# Designing a minibinder for a Henriciella TIGR02301 family protein

The target is a TIGR02301 family protein from Henriciella.

Target sequence: MMKQTFVHWRLLPALFLAFLPAMGANGQYQGEYQQDFNPDYDLSDTRSQDYLRDVVSLSSTLGSAHAIRLLCNGRDDQYWRVYMQELLGVEAPYRSRLRSSMVDAFNNAFQAESARRRQCDEAAVSAEKMYASTGQQLANALAEANLPSGARGR

Starting binder sequence: MSEEELRRLFTEERDRELRRRRRREARRGLSPEDPLFGLLEEVAEKVARNDPEGRREFYQTLAEIFAEAARRRR

Computed backbone of the complex, before any changes:
Amino acid sequence: MMKQTFVHWRLLPALFLAFLPAMGANGQYQGEYQQDFNPDYDLSDTRSQDYLRDVVSLSSTLGSAHAIRLLCNGRDDQYWRVYMQELLGVEAPYRSRLRSSMVDAFNNAFQAESARRRQCDEAAVSAEKMYASTGQQLANALAEANLPSGARGR
Amino acid sequence: MSEEELRRLFTEERDRELRRRRRREARRGLSPEDPLFGLLEEVAEKVARNDPEGRREFYQTLAEIFAEAARRRR
């Protein structure tokens, strides 16, 4: 009862958006100490360095694409940011170094893309298509990395 | 762990989930007009059970979403 609900509820991506108001609300320094709590903490993380690098690169790609969406279509276009939320739920549902790296990669790429572009032009539209192509390549690599060992490398 | 500690933790978890639900509802404008978004959300729940097949399906679907975006405005 408590194990699955507690773990699932505490570590969903949407919880991160509200972490500021609850600083120190529970007796475990939840706002400051939660980064290491992870049900998989007691299990070896089997994801390779290359896999995790691709997850972070995908986060960066989504951030860059998101900046172009806002530039061209306005602040209501959350298309790529929604997929970033799903990606966080898949790969880093709990507070962790990986989750922080993914969020930082997304935000840094968003800010850098926003800073270098003044208006939606053909170069901006082409750049979003290039980011989508990069995202496709990364997603395909990550899908392949999740194949059973016997299927991979055939 | 005492029975009262269990009740307190359950109440705190329930309150956190209610806050999360309210935030999702407030952001409902992110609702999926994209037919693949509903599928991705369903696959993400499978991945919460640490299922490599669910991760593979998620990335295969995400690759289709990226491919479609790369094709738009030829």
């Amino acid at each position: 009862m408590m194990k699955q609900t507690f773990v699932h509820w505490r570590l969903l991506p949407a919880l991160f958006l509200a972490f500021l108001p609850a600083m120190g609300a529970n007796g475990q320094y939840q706002g400051e100490y939660q980064q290491d709590f992870n049900p998989d903490y007691d299990l070896s993380d089997t994801r390779s360095q290359d896999y995790l690098r691709d997850v972070v690169s995908l986060s960066s790609t989504l951030g860059s694409a998101h900046a172009i969406r806002l530039l061209c279509n306005g602040r209501d276009d959350q298309y790529w940011r929604v997929y970033m939320q799903e990606l966080l739920g898949v790969e880093a549902p709990y507070r962790s170094r990986l989750r922080s790296s993914m969020v930082d990669a997304f935000n840094n790429a968003f800010q850098a893309e926003s800073a270098r572009r003044r208006q939606c032009d053909e170069a901006a539209v082409s750049a979003e298509k290039m980011y989508a192509s990069t995202g496709q390549q990364l997603a395909n690599a990550l899908a392949e990395a999740n194949l059973p060992s016997g299927a991979r490398g055939r | 762990m005492s029975e009262e500690e269990l009740r307190r933790l359950f109440t705190e978890e329930r309150d956190r989930e209610l806050r999360r639900r309210r935030r999702r509802e407030a952001r409902r404008g992110l609702s999926p007009e994209d037919p693949l978004f509903g599928l991705l959300e369903e696959v993400a729940e499978k991945v919460a059970r640490n299922d490599p097949e669910g991760r593979r399906e998620f990335y295969q679907t995400l690759a289709e979403i990226f491919a479609e975006a790369a094709r738009r405005r030829r």

All structures and binding effects here are computed predictions, so experiments might show something different.

## Binder helices 3 and 4 and the preceding loop

How does predicted binding respond to the binder substitutions S31N+V47A?

It is essentially unchanged, so the starting design remains the parent, the best design so far. Loop position 31 makes no lasting contact in either form. In helix 3, the smaller alanine still rests against target V90, although the pose shifts.

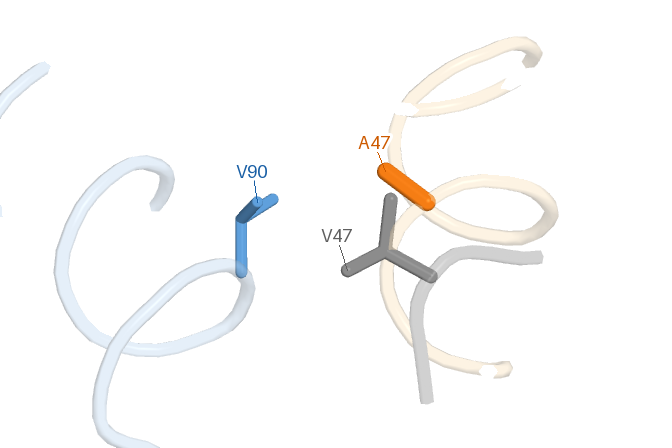
V47A beside target V90, with the old side chain gray, the new one orange and target residues blue. Throughout, dashed lines are the polar contacts of just the one model drawn; the text follows the consensus of the predictions, so the two can differ.

Is L6D+V47A+A70R predicted to strengthen binding?

No, it is probably neutral, and the parent stays. In helix 4, R70 keeps alanine's contact with target A132, reaches S133 and hydrogen-bonds to Q136. Binder D6 only grazes the target, and A47 still meets target V90. The added contacts bring no clear net benefit.

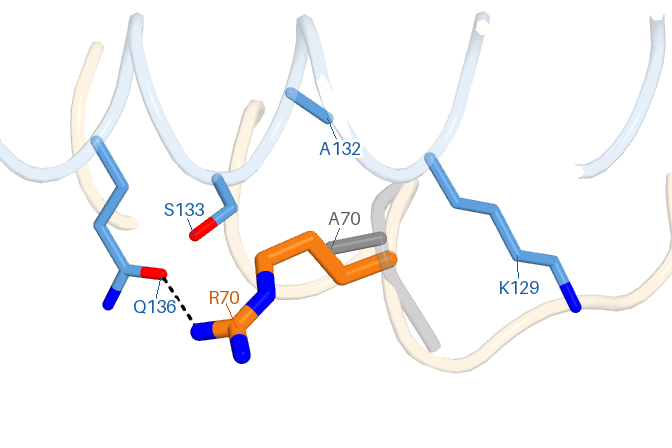
A70R with target K129, A132, S133 and Q136.

Does L30I+D34N+R55L gain or lose predicted affinity relative to the parent?

It gains predicted affinity and becomes the parent. In helix 4, L55 gives up arginine's salt bridge to target E91 and hydrogen bond to the V90 backbone, but still packs against V90 and N146. It also removes a positive charge near target R47, which may outweigh those losses. The loop substitutions could contribute too: N34 touches target Y79 without aspartate's hydrogen bond, while I30 makes no stable contact.

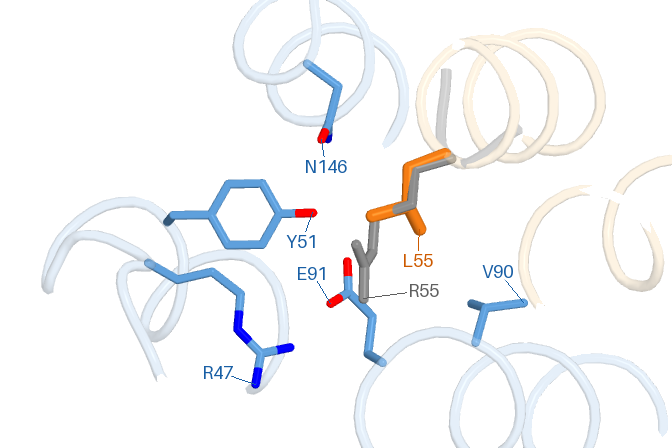
R55L with target R47, V90, E91 and N146.

What binding outcome is expected from G29L+I30L?

Predicted binding is about the same, and neither substitution is kept. Both loop positions previously lacked steady contacts. Now L29 brushes target Q78 and L30 lies against target Y79 and V82, but this extra hydrophobic contact earns no evident advantage.

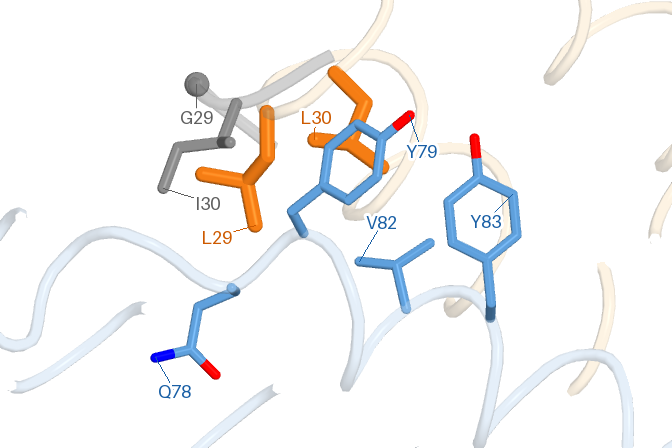
G29L+I30L near target Q78, Y79 and V82, with the old binder laid onto the new pose.

Is N34D+F58I expected to tighten binding?

No, it probably weakens it greatly. In helix 4, F58 spans target E86, L87 and V90, whereas isoleucine reaches only V90. Binder D34 loses target Y79, and binder F37 and L40 come away from target Y83. The starting design also has D34, so the missing ring is the likelier cause, though it is not tested alone.

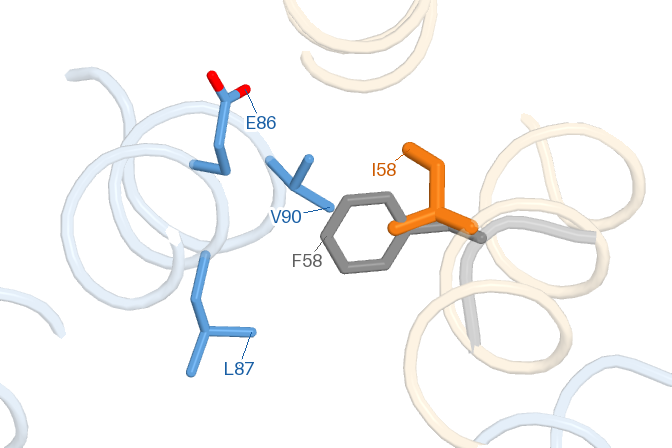
F58I with target E86, L87 and V90.

## The binder's N-terminal segment and helix 4

Would you expect L6N+R14W to lose or gain affinity?

It is predicted to gain, and both substitutions join the parent. Neither old residue has a steady target partner. Now N6 in helix 1 forms a backbone hydrogen bond with target R81, and W14 in helix 2 packs against target R81 and V82. As the pose shifts, binder R7 and R8 add backbone hydrogen bonds with target R81 and H66, respectively. An aromatic ring plausibly suits target R81 better than another positive charge, but the two substitutions cannot be separated.

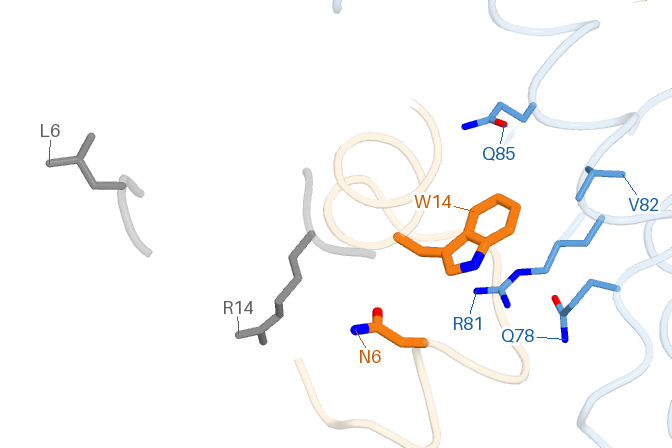
L6N+R14W near target R81 and V82, with the old binder laid onto the new pose.

How would you characterise the predicted effect of F10W+L55R?

Modelled binding is impaired, so the parent stands. In the loop after helix 1, W10 retains phenylalanine's contacts with target M84, Q85, L88, V103, F106 and N107. Binder R55 loses its packing against target V90 and returns a positive charge to the vicinity of R47. That points to position 55, although tryptophan's bulk may also carry a cost.

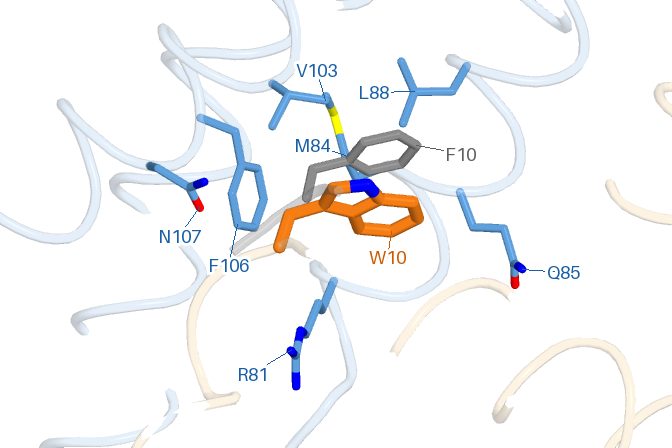
F10W with target M84, Q85, L88, V103, F106 and N107.

Is R8Y+T11S+R16P predicted to strengthen binding?

No, it is predicted to be much weaker. Y8 keeps target H66 and L70 but trades F110 for R75 and Q78, while binder W14 loses target R81 and V82. Binder S11 just skims target V103. Position 16 has no steady contact either way, but proline may distort helix 2 and so displace W14.

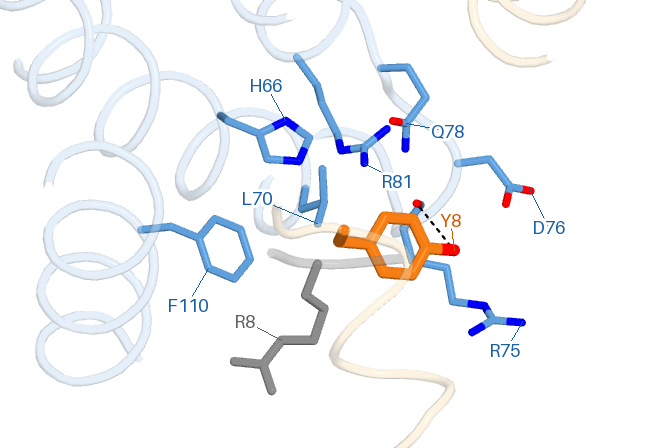
R8Y with target H66, L70, R75, Q78 and F110.

Does predicted affinity rise or fall with I30L+L55R+A70E?

It is predicted to fall. R55 recovers the salt bridge to target E91 and the hydrogen bond to V90, yet again sits near R47. Binder E70 exchanges target A132 and S133 for K129, and binder L30 has no steady partner. The result fits a penalty for arginine at 55, though E70 may share the blame.

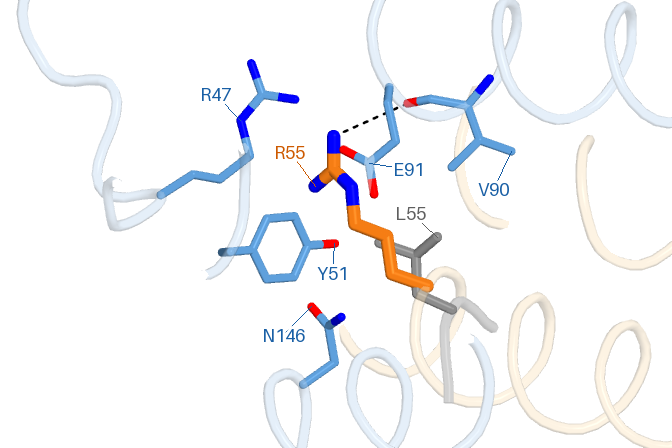
L55R with target R47, V90, E91 and N146.

What happens to modelled binding with F10L+F58R+F66V?

It is severely impaired in the prediction. No reliable pose emerges, so the new contacts are unknown. In the parent, all three rings cover largely hydrophobic patches, with F66 against target L58, L62, W80, A132, G135 and Q136. Smaller or charged replacements probably remove much of that packing.

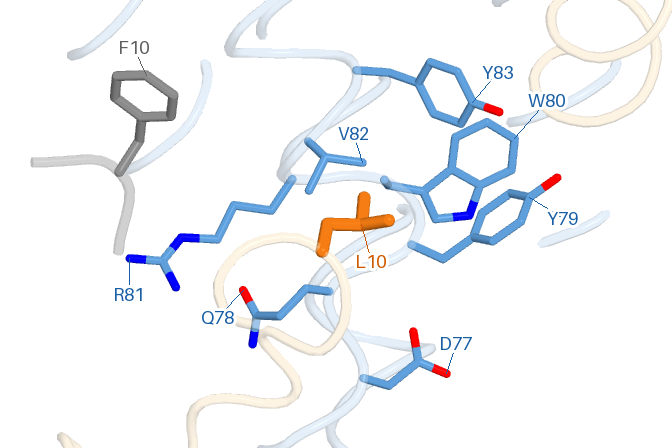
F10L near target Y79, W80, R81 and V82, with the variant laid onto the earlier design's pose.

Is R7P+L55F+R72K expected to improve binding?

No, it probably weakens it sharply. Proline has no backbone NH to donate, and binder positions 6 and 7 both lose their backbone hydrogen bonds with target R81. Binder F55 keeps target V90 and swaps N146 for E91 and L147. Binder K72 retains its backbone bond with target K129. Disruption of helix 1 is one plausible cause.

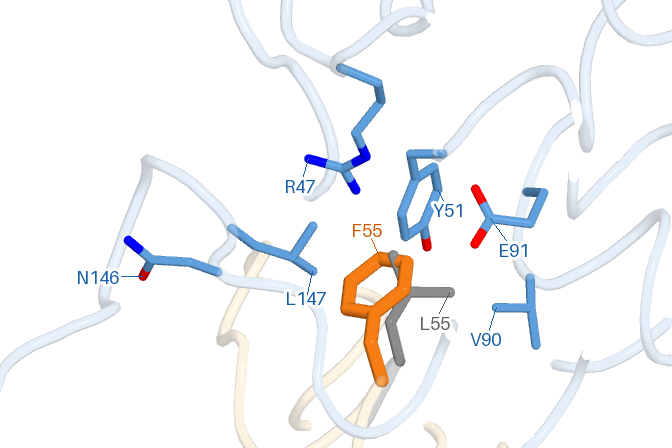
L55F with target V90, E91, N146 and L147.

## The binder's first loop and the helical contact faces

Relative to the parent, is L9V+E12I+A44G predicted to lose or gain affinity?

The predicted loss is large. L9 forms a backbone hydrogen bond with target R81 and nestles against N107, F110 and Q111, whereas the shorter valine merely grazes R81. E12I removes a salt bridge to target R99. Binder position 44 has little contact to lose, though glycine could loosen helix 3.

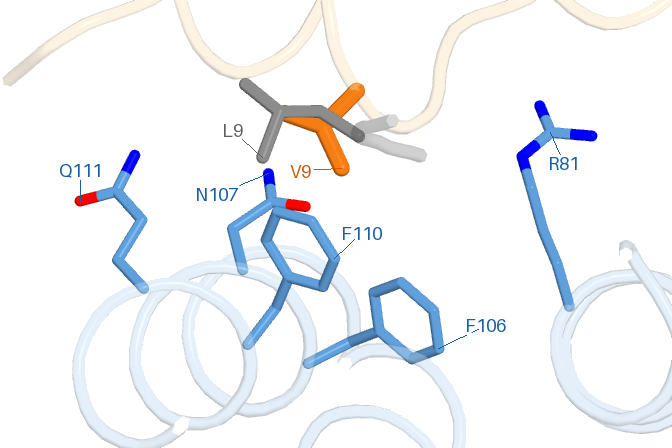
L9V with target R81, N107, F110 and Q111.

What is the expected binding outcome of F10G+E13P?

Predicted binding is impaired. Glycine loses all of F10's packing and its backbone bond with target N107, and binder N6 and R7 lose their bonds with target R81. Position 13 has no stable contact before or after, so any effect of proline probably comes through the shape of helix 2.

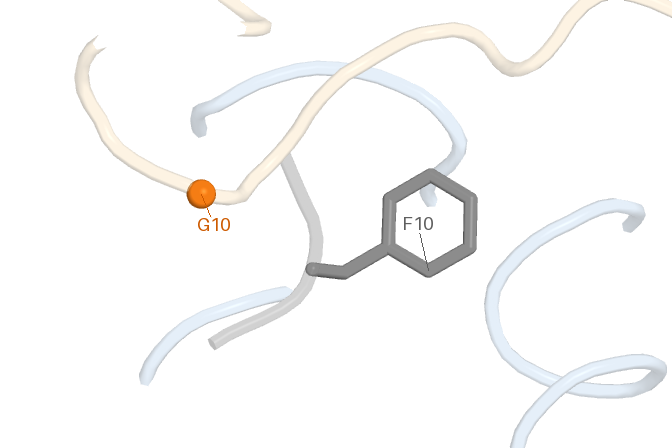
F10G, with the old binder laid onto the new pose and no target residue near enough to draw.

Is W14V+F58V+F66L predicted to strengthen binding?

No, it probably weakens it greatly. V14 keeps target R81 but loses V82, and binder L66 no longer reaches target L58 and L62. In the shifted pose, binder V58 leaves its usual patch for target W9 and L12. These aliphatic side chains seem unable to cover the same surface as the rings.

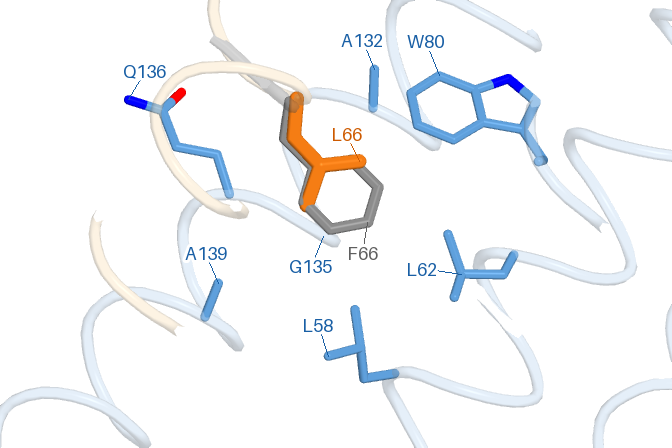
F66L with target L58, L62, W80, A132 and Q136.

Would N6D+F10R+Y59T be expected to gain affinity or lose it?

It is expected to lose a great deal. Neither D6 nor R10 holds a steady contact, and arginine's charge seems ill suited to the mostly nonpolar site F10 occupies. Binder T59 still meets target L142 and A143, hydrogen-bonding to the latter's backbone, but loses L87, A139 and tyrosine's hydrogen bond to E91.

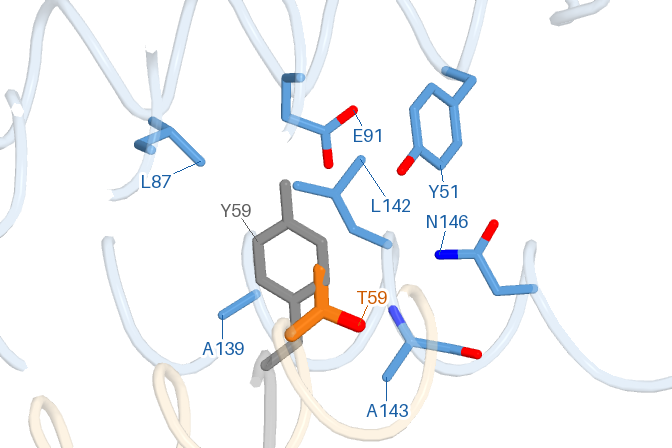
Y59T with target L87, E91, A139, L142 and A143.

How does R7E+D15T+F37Y affect computed binding?

Binding is predicted to suffer. In helix 3, Y37 preserves the packing against target V82, Y83 and E86 and adds a hydrogen bond to E86. However, binder T15 lacks aspartate's salt bridge to target R99, and binder E7 loses the backbone bonds with target Q78 and R81. These losses may outweigh the new bond.

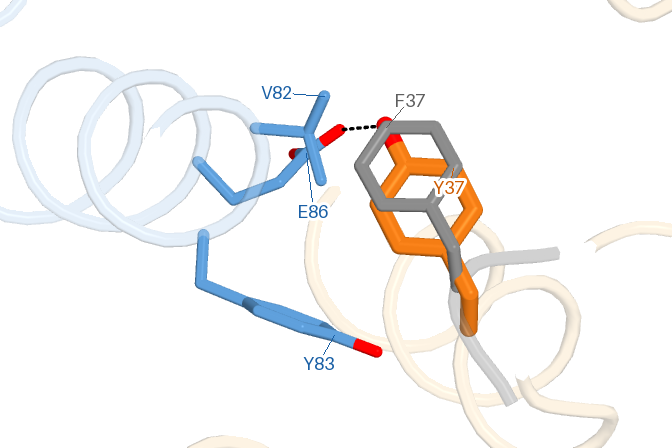
F37Y with target V82, Y83 and E86.

Is L9M+A48L expected to tighten binding?

No, it is predicted to be far weaker. M9 keeps none of leucine's steady contacts, and binder N6 and R7 lose their bonds with target R81. Binder L48 gains only a glancing touch on target G89. Leucine's shape may matter at position 9, though the contacts do not show which substitution moves the pose.

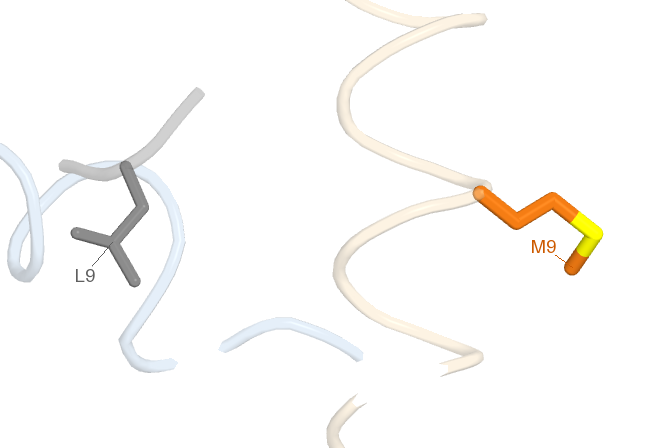
L9M, with the old binder laid onto the new pose and no target residue near enough to draw.

Does E12D+L62I gain or lose predicted affinity?

It loses predicted affinity. D12 has glutamate's charge but lacks its salt bridge to target R99, perhaps because it is shorter. Binder position 62 switches from target Y83 to A139, and binder F10 loses target V103. Either conservative substitution could be responsible.

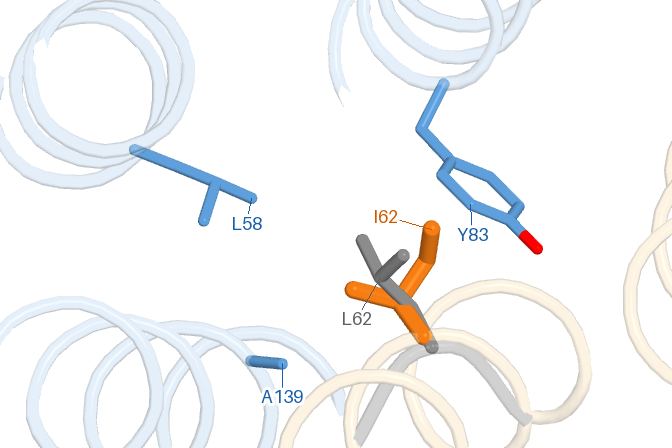
L62I with target L58, Y83 and A139.

## The whole interface

The best design carries L6N+R14W+L30I+D34N+R55L. It is predicted to bind far better than the start, and its interface is modelled with confidence.

Final binder sequence: MSEEENRRLFTEEWDRELRRRRRREARRGISPENPLFGLLEEVAEKVARNDPEGLREFYQTLAEIFAEAARRRR

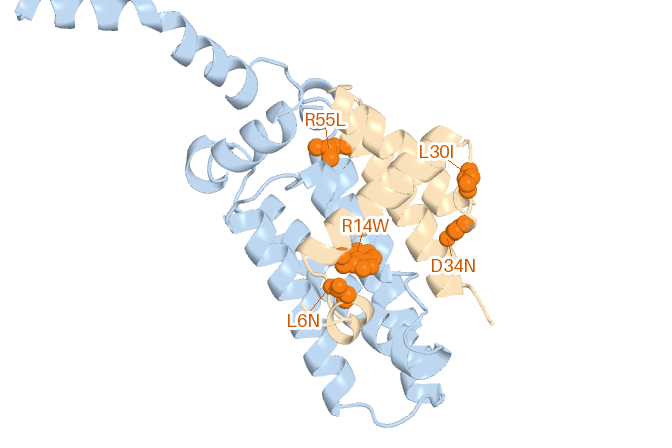
The final complex, with the target pale blue, the binder pale orange and side chains that differ from the start as orange spheres.

The predictions favor aromatic packing from binder helix 4: F58 against target E86, L87 and V90, Y59 hydrogen-bonded to target E91, and F66 reaching target L58, L62 and W80. At binder position 55, near target R47, they favor leucine over arginine. Binder F37, L40 and L62 supply hydrophobic cover for target Y83.

They also favor an engaged N-terminal segment, with backbone hydrogen bonds to target R81, leucine at 9 against target F110, phenylalanine at 10 among target M84, L88 and F106, and tryptophan at 14 against target R81 and V82. The acidic binder residues E12 and D15 pair with target R99.

Because every trial combines substitutions, these preferences are inferences. The predictions argue against shrinking or charging the aromatic anchors, replacing L9, removing the salt bridges to target R99, or placing proline in the first two helices. Extra contacts from binder positions 29, 30 and 70 show no clear benefit.